A PDZ groove poses a mixed chemical problem: it offers backbone hydrogen bonds and a greasy pocket, while the surface around it sets exposed hydrophobic side chains among charged ones. A binder has to cover the first kind without stranding the second. The target here was a PDZ domain-containing protein from Deuterostomia, and the binder an 89-residue minibinder.

Target: MDSFKVVLEGPAPWGFRLQGGKDFNVPLSISRLTPGGKAAQAGVSVGDWVLSIDGENAGGLTHIEAQNKIRACGERLSLGLSRAQPPQSKPQKLH

Starting binder: SMSLYERMVIFIVKVMRKVAKKDPSPLPFIEEFKELAKRVLDEGSEDAKRRLLELAERVERRLRRHRGDKDLKNLLQYIRIAAGRTPEL

Predicted structure:
């Protein structure tokens, strides 16, 4: 599982919506991207797990706490993300 | 396994019951919430989503004397999330 960092330059909106959170016992992740928005242009994808917000661990945040933490960001938002490996062209058919 | 939406519904019902310990007047809303949430889960019903938003307004009105209570504030936000109303950040 690869983690990576995306830095978005302000101001908001950053161009994404969240799902999950500690209150639901489900990892926090990106649920939608605004087409052409800052997050989309920076390479964020739907389903990316949000591991950190401005360098602080996001794993203990409720859904609403995560929203508020992002809204409190000023001119720059740093997201630590993790992405499941896409199914490679694993030889399912050509075997 | 249990979907994200199902986990959210279970959590929201727990919050509704917590609020109901303070003021039982919202108890009838629990069954209405569960019914509407099931329609959203099973079929993505836009009508059910709209009715969830209306339910949030009715809960707020019924519990107006508890305005400022953190559990009530959170509950209203979570019902809106269950209705598909997450904000763009």
């Amino acid at each position: 599982m690869d983690s990576f960092k995306v830095v978005l330059e302000g101001p908001a909106p950053w161009g994404f919506r969240l799902q999950g959170g500690k209150d639901f016992n489900v990892p926090l992740s990106i649920s939608r991207l605004t087409p052409g928005g800052k997050a989309a242009q920076a390479g964020v994808s739907v389903g990316d797990w949000v591991l950190s917000i401005d360098g602080e661990n996001a794993g203990g945040l409720t859904h609403i706490e995560a929203q508020n933490k992002i809204r409190a960001c000023g001119e720059r938002l740093s997201l630590g993300l993790s992405r499941a490996q896409p199914p490679q062209s694993k030889p399912q058919k050509l075997h | 396994s249990m979907s994200l939406y199902e986990r959210m519904v279970i959590f929201i019902v727990k919050v509704m019951r917590k609020v109901a310990k303070k003021d039982p007047s919202p108890l009838p809303f629990i069954e209405e919430f569960k019914e509407l949430a099931k329609r959203v889960l099973d079929e993505g019903s836009e009508d059910a989503k709209r009715r969830l938003l209306e339910l949030a307004e009715r809960v707020e009105r019924r519990l107006r004397r508890h305005r400022g209570d953190k559990d009530l504030k959170n509950l209203l936000q979570y019902i809106r999330i269950a209705a598909g109303r997450t904000p763009e950040l």

All structures and effects on binding were computed, not measured, and may be mistaken. In the starting model, the binder's C-terminal tail lay in the groove, while helices 1 and 4 rested on the surface beside it. Each round changed the reference, meaning the best binder up to that point.

## Round 1: L4I, R7E, E88K

In helix 1, Leu4 touched the target's Gln19, Phe24 and Val26, and Arg7 touched Val26. In the tail, Glu88 lay against the target's Pro13 and Gly15 and hydrogen-bonded to Thr34. The variant was predicted to bind far worse and could not be placed reliably. Either charge reversal may have been responsible, as may the branching of isoleucine.

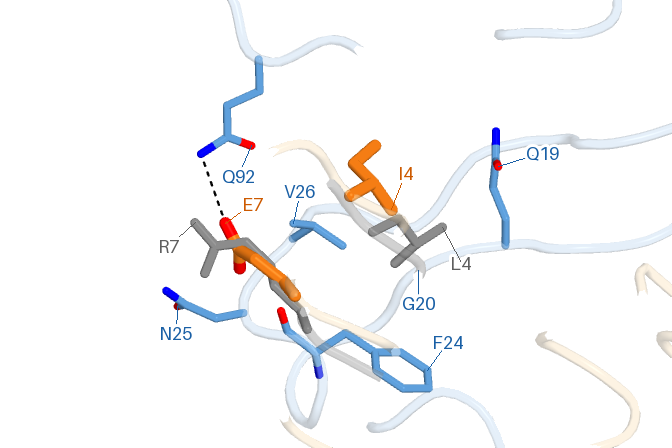
L4I and R7E near the target's Gln19, Phe24 and Val26, with old side chains gray, new ones orange and target residues blue. In every panel, a dashed line is a polar contact in that particular model; the description keeps to bonds found in a majority of the models.

## Round 2: L4Y, F11R, E88R

Besides Leu4 and Glu88, this round replaced Phe11, which rested on the target's Asp23 and Phe24 from helix 1. Predicted binding was reduced, and no dependable pose emerged. Arginine might have paired with Asp23, but any such benefit did not carry the combination.

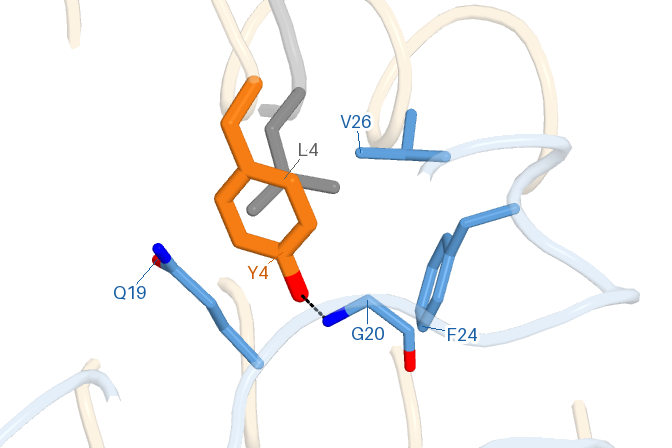
L4Y beside the target's Gln19, Phe24 and Val26.

## Round 3: Q77M

Gln77, in helix 4, leaned on the target's Ile64. Methionine was predicted to be deleterious, and the binder's placement became uncertain. Although its neighbor was hydrophobic, this position may be exposed enough to prefer a polar tip.

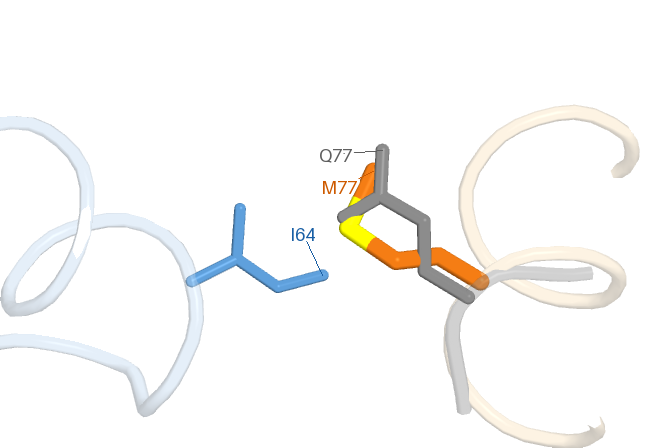
Q77M beside the target's Ile64.

## Round 4: R7K, L89N

Arg7 touched the target's Val26. Leu89, the terminal residue, made backbone hydrogen bonds to the target's Trp14, Gly15 and Phe16, and set its side chain among Phe16, Leu18, Gln67, Ile70 and Arg71. The pair was expected to hurt greatly and gave no trustworthy complex. Since R7K kept its charge, the likelier cause was a polar amide in a largely hydrophobic pocket.

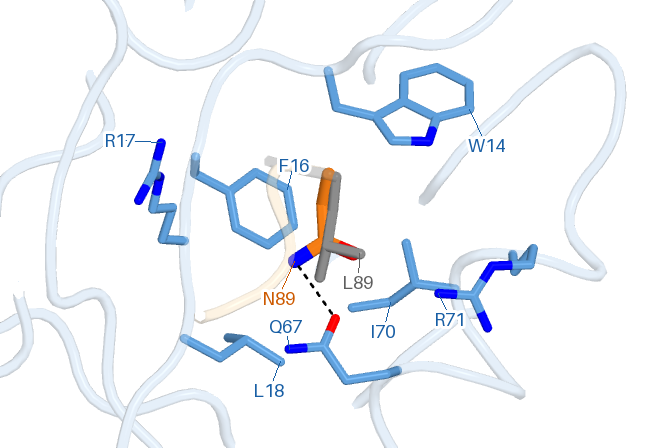
L89N among the target's Phe16, Leu18, Gln67, Ile70 and Arg71.

## Round 5: M8L, I30V, T86P

Met8 in helix 1 touched the target's Phe24, Ile30 in helix 2 had no lasting target contact, and Thr86 in the tail made a backbone hydrogen bond to the target's Arg17. Predicted binding was sharply reduced, with no reliable pose. Proline lacks an amide hydrogen and restricts the backbone, so it may have spoiled the tail's fit, though it was not tested alone.

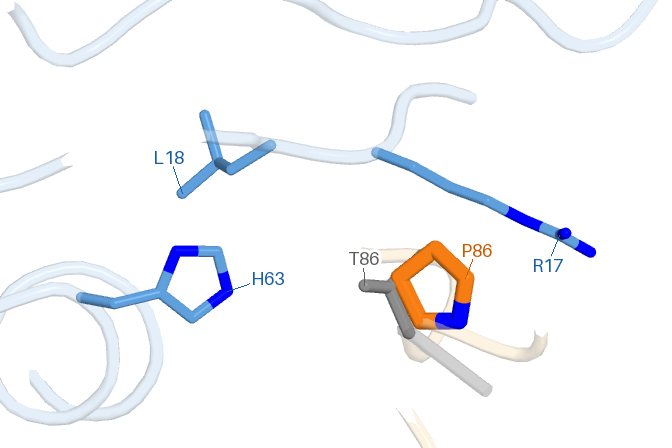
T86P near the target's Arg17, Leu18 and His63.

## Round 6: F11H, I81M

Phe11 lay on the target's Asp23 and Phe24, while Ile81 in helix 4 only grazed His63. This variant was predicted to bind better and became the reference. His11 kept both neighbors, and Met81 settled against the target's Phe24 and His63. A polar ring may suit the aspartate, and flexible methionine may reach where isoleucine could not; the credit could not be divided.

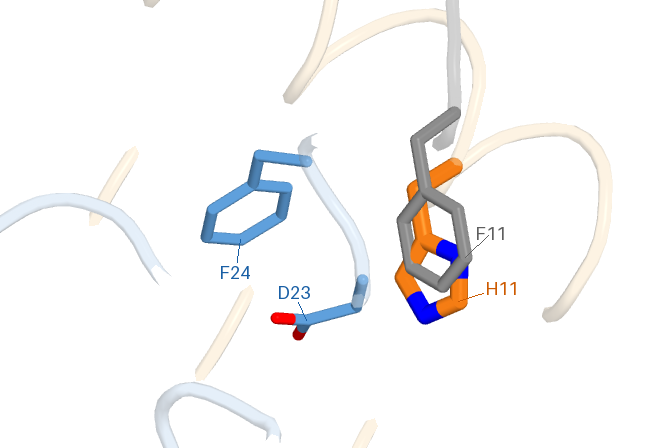
F11H beside the target's Asp23 and Phe24.

## Round 7: L4V, Q77E, T86D

Leu4 now touched the target's Gln19 and Phe24, Gln77 touched Ile64, and Thr86 held its backbone bond to Arg17. Together the changes were expected to help, and all were carried forward.

Val4 touched only Gln19, while Glu77 and Asp86 kept their predecessors' contacts. The binder's Tyr78 gained the target's His63, and Met81 lost Phe24. The added negative charge plausibly suited a site bearing Arg17, Arg32 and Arg71, although no new salt bridge appeared.

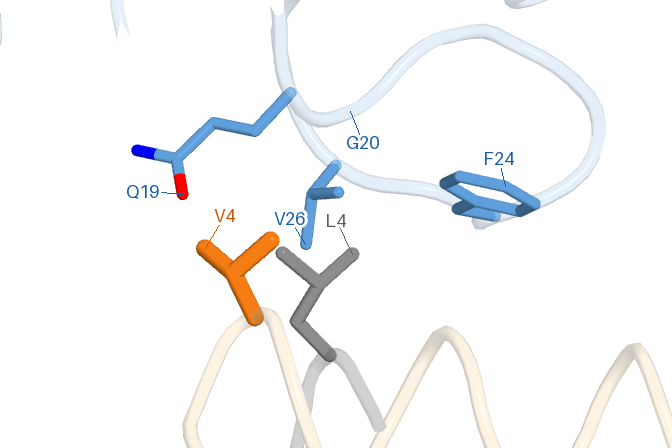
L4V near the target's Gln19, Phe24 and Val26.

## Round 8: M8E, E88Y, L89K

Met8 covered the target's Phe24, Glu88 bonded to Thr34, and Leu89 filled the pocket. The replacements were predicted to be strongly deleterious, leaving the pose unresolved. Two hydrophobic contacts had been handed to charged side chains, and burying lysine was probably especially costly.

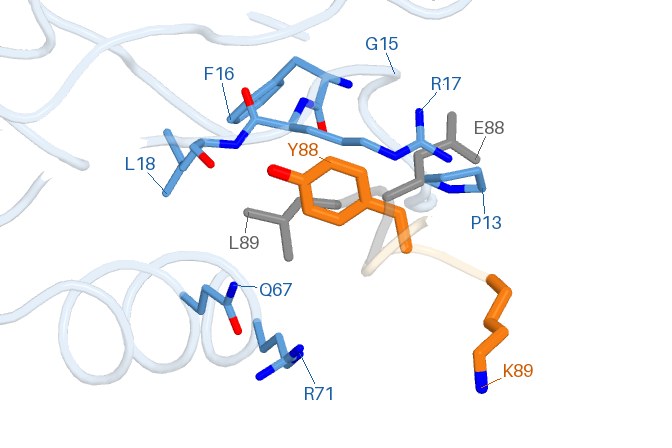
E88Y and L89K, laid onto the earlier design's pose, near the target's Pro13, Phe16, Leu18 and Arg71.

## Round 9: Y78W, P87Q

Tyr78 in helix 4 hydrogen-bonded to the target's Asp23 and touched Phe24, His63 and Ile64. Pro87 in the tail merely brushed the target's Phe16, Arg17, Gln67 and Arg71. The variant was predicted to bind much worse and found no convincing position. Tryptophan is bulkier and lacks tyrosine's hydroxyl, while losing proline may have loosened the tail.

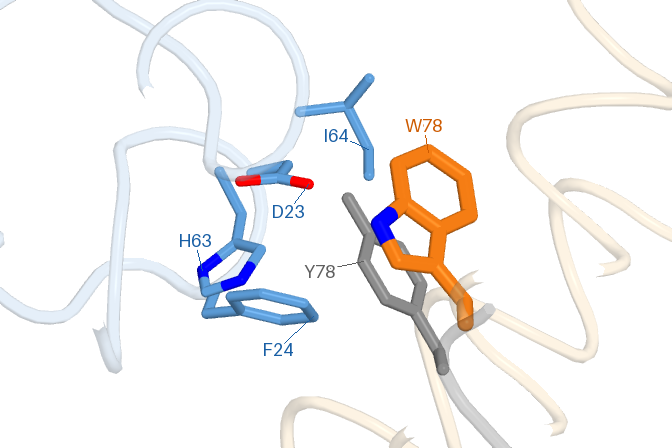
Y78W among the target's Asp23, Phe24, His63 and Ile64.

## Round 10: N74R, E88I, L89M

Asn74 in helix 4 touched the target's Ile64, Glu88 met Pro13, Gly15 and Thr34, and Leu89 occupied the pocket. Predicted binding was reduced.

Arg74 found no stable partner, and Ile88 traded the old contacts for the target's Arg17. Met89 kept the backbone bonds and the pocket contacts except Arg71. Elsewhere, Met81 regained the target's Phe24, but Tyr78 lost His63 and Asp86 lost its bond to Arg17. The pocket apparently accommodated methionine, so the cost may have come from the lost hydrogen bonds.

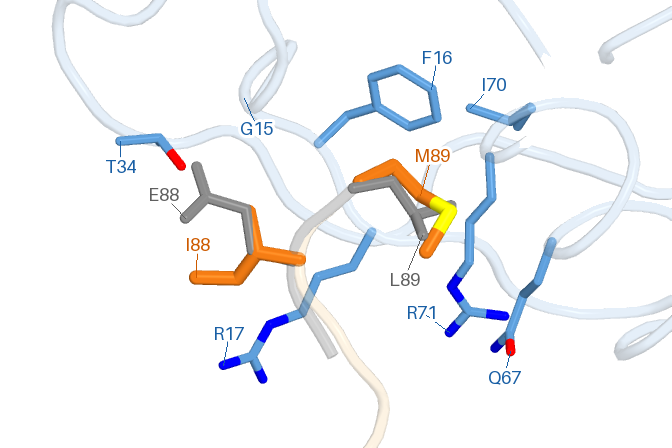
L89M and E88I near the target's Phe16, Arg17, Thr34 and Ile70.

## Round 11: M81P, G84D, E88D

Met81 rested on the target's His63, Gly84 in the tail skimmed Arg32, and Glu88 reached Thr34. The set was expected to hurt badly, and no credible pose remained. Proline could have distorted helix 4, replacing glycine could have strained the turn into the tail, and Asp88 may have been too short.

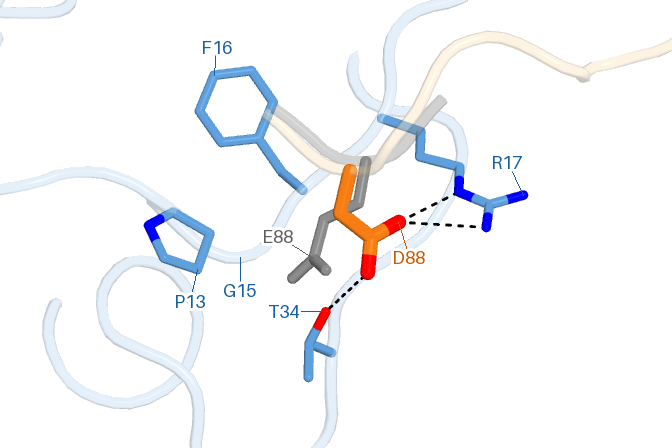
E88D near the target's Pro13, Gly15, Arg17 and Thr34.

## Round 12: K18R

The binder's Lys18, in helix 1, had no persistent contact with the target. Arginine was predicted to be beneficial and entered the reference. It made no such contact either, yet His11 gained a hydrogen bond to the target's Asp23, and Asp86 a salt bridge with Arg32. The effect was presumably indirect, perhaps a small shift in how the helices sat.

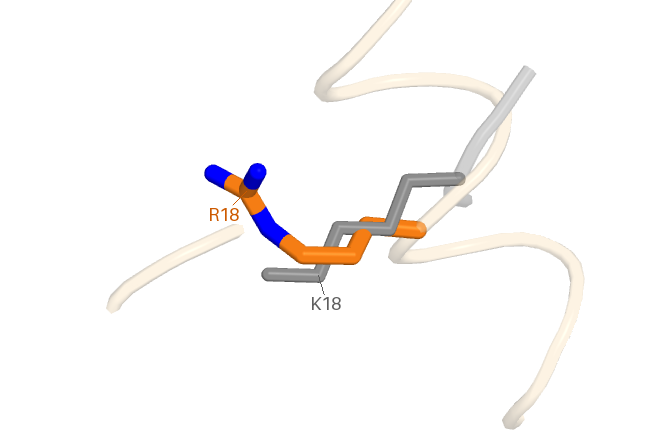
K18R, with no target residue close enough to be drawn.

## Round 13: V4L

Val4 touched the target's Gln19. With leucine restored, predicted binding was greatly reduced, so valine stayed. Leu4 touched more of the target, namely Gln19, Phe24 and Val26, but His11 lost a hydrogen bond to Asp23. The longer side chain may have nudged helix 1 out of its preferred seat, so more contact did not mean a better fit.

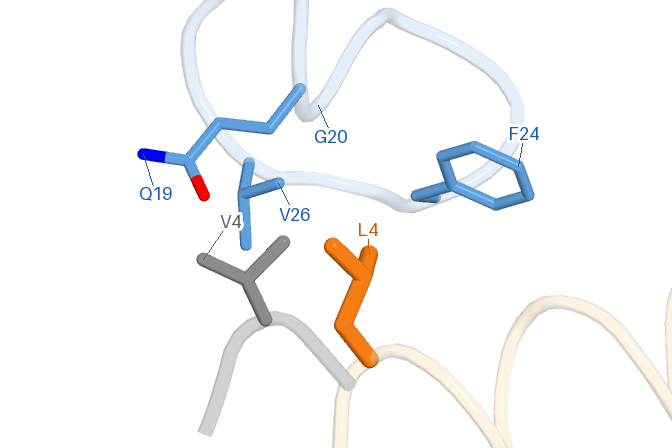
V4L beside the target's Gln19, Phe24 and Val26.

## Round 14: N74Y, E77Q

Asn74 and Glu77 both lay against the target's Ile64. The double change was predicted to bind far worse. Gln77 kept that contact, but Tyr74 held none. Asp86 gained a hydrogen bond to the target's Gln67, while His11 lost all hold on Asp23. Either the larger ring or the missing charge may have shifted the helices.

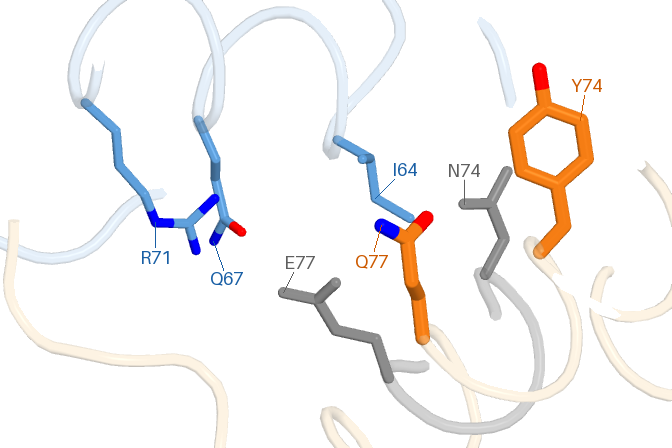
E77Q and N74Y near the target's Ile64, Gln67 and Arg71.

## Round 15: H11F, E88R, L89I

His11 hydrogen-bonded to the target's Asp23, including its backbone, and touched Phe24. Glu88 now touched the target's Arg17 as well as Pro13, Gly15 and Thr34, and Leu89 sat in the pocket. The changes were predicted to be highly deleterious, and the binder could not be located with confidence. Phenylalanine cannot make histidine's side-chain bonds, Arg88 may have been repelled by Arg17, and isoleucine may have fitted the pocket poorly.

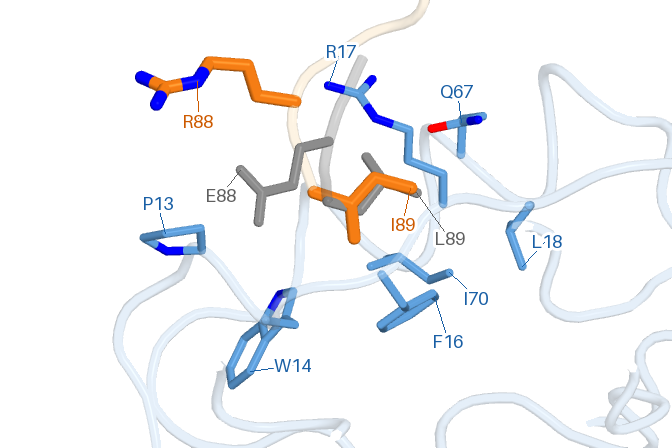
L89I and E88R near the target's Phe16, Arg17, Leu18 and Ile70.

## Round 16: R67M

The binder's Arg67, in a loop, made no regular contact with the target. Predicted binding was improved, and methionine was kept. Met67 also stayed clear of the target, but Arg7 gained Phe24 and Tyr78 gained packing on Asp23. His11 lost its bond to the Asp23 side chain while keeping the one to the backbone. These shifts did not clearly explain the gain; reduced positive charge was one possibility.

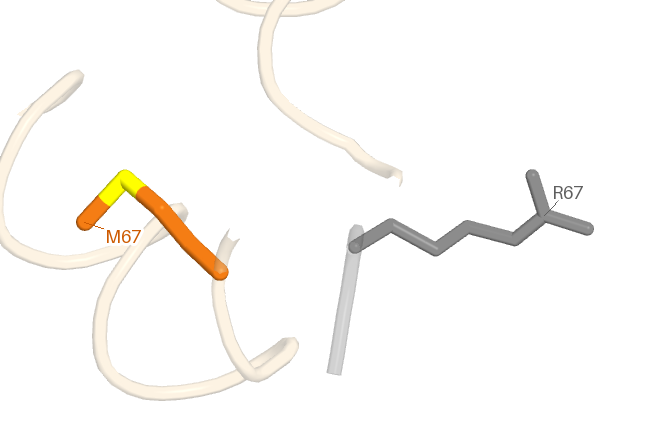
R67M, with the old binder laid onto the new pose and no target residue close enough to be drawn.

## Round 17: L41A

Leu41, in helix 2, lay outside the interface. Alanine was predicted to be roughly neutral and was not adopted. Ala41 likewise met nothing on the target. Arg7 lost its contact with the target's Phe24, which suggested that this contact mattered little.

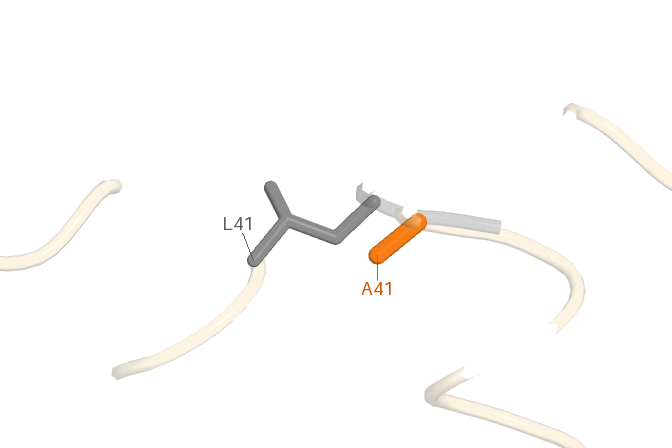
L41A, with no target residue close enough to be drawn.

## Round 18: H11E

His11 bonded to the backbone of the target's Asp23 and lay against Asp23 and Phe24. Glutamate was expected to hurt severely. Glu11 kept Phe24 but left Asp23 and bonded to the target's Asn25. Met81 gained Phe24, whereas Arg7 lost Phe24 and its bond to the Asn25 backbone, and Tyr78 lost its bond to the Ile64 backbone. Repulsion between the Glu11 and Asp23 carboxylates probably unsettled both helices.

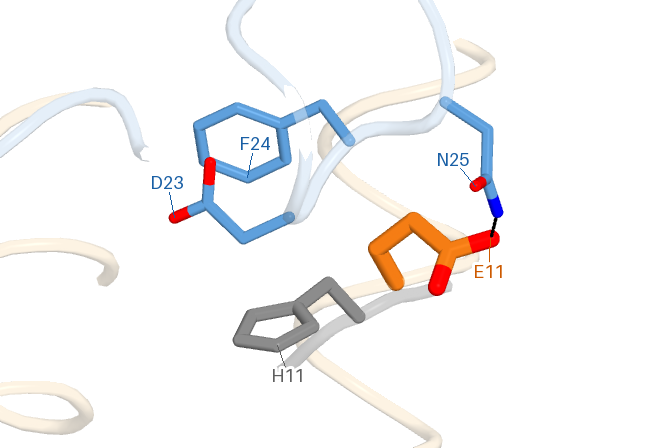
H11E beside the target's Asp23, Phe24 and Asn25.

## The final design

The best design was the reference from round 16, carrying L4V, F11H, K18R, R67M, Q77E, I81M and T86D. It was predicted to bind far better than the start, with a confidently modelled interface.

Final binder: SMSVYERMVIHIVKVMRRVAKKDPSPLPFIEEFKELAKRVLDEGSEDAKRRLLELAERVERRLRRHMGDKDLKNLLEYIRMAAGRDPEL

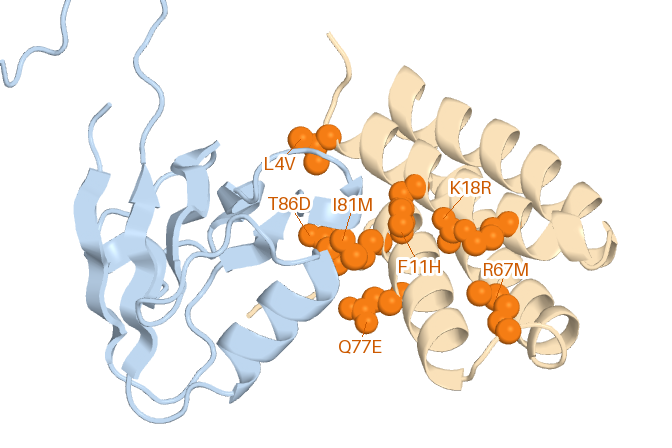
The final complex, with the target pale blue, the binder pale orange and side chains that differ from the start as orange spheres.

## What the target wants

In the groove, the predictions favored a terminal Leu89, bonded through its backbone to the target's Trp14, Gly15 and Phe16 and buried against Phe16, Leu18 and Ile70. They also favored an acidic tail, with Glu88 reaching the target's Thr34 and Asp86 pairing with Arg32. Every variant that replaced Glu88 or Leu89 fared worse, though each carried other changes too.

Beside the groove, they favored a small Val4 at the target's Gln19, a hydrophobic Met8 on Phe24, and His11, a ring able to donate a hydrogen bond, at Asp23. From helix 4, Tyr78 spanned the target's Asp23, Phe24, His63 and Ile64, Met81 covered His63, and polar Asn74 and Glu77 flanked Ile64. Arg18 and Met67 were favored without touching the target.

The clearest predicted liabilities, each tested alone, were leucine at binder position 4, glutamate at 11 and methionine at 77. Combined changes also argued against polar or charged side chains at 89, positive charge at 88, bulky residues at 74, tryptophan at 78, and proline at 81 or 86.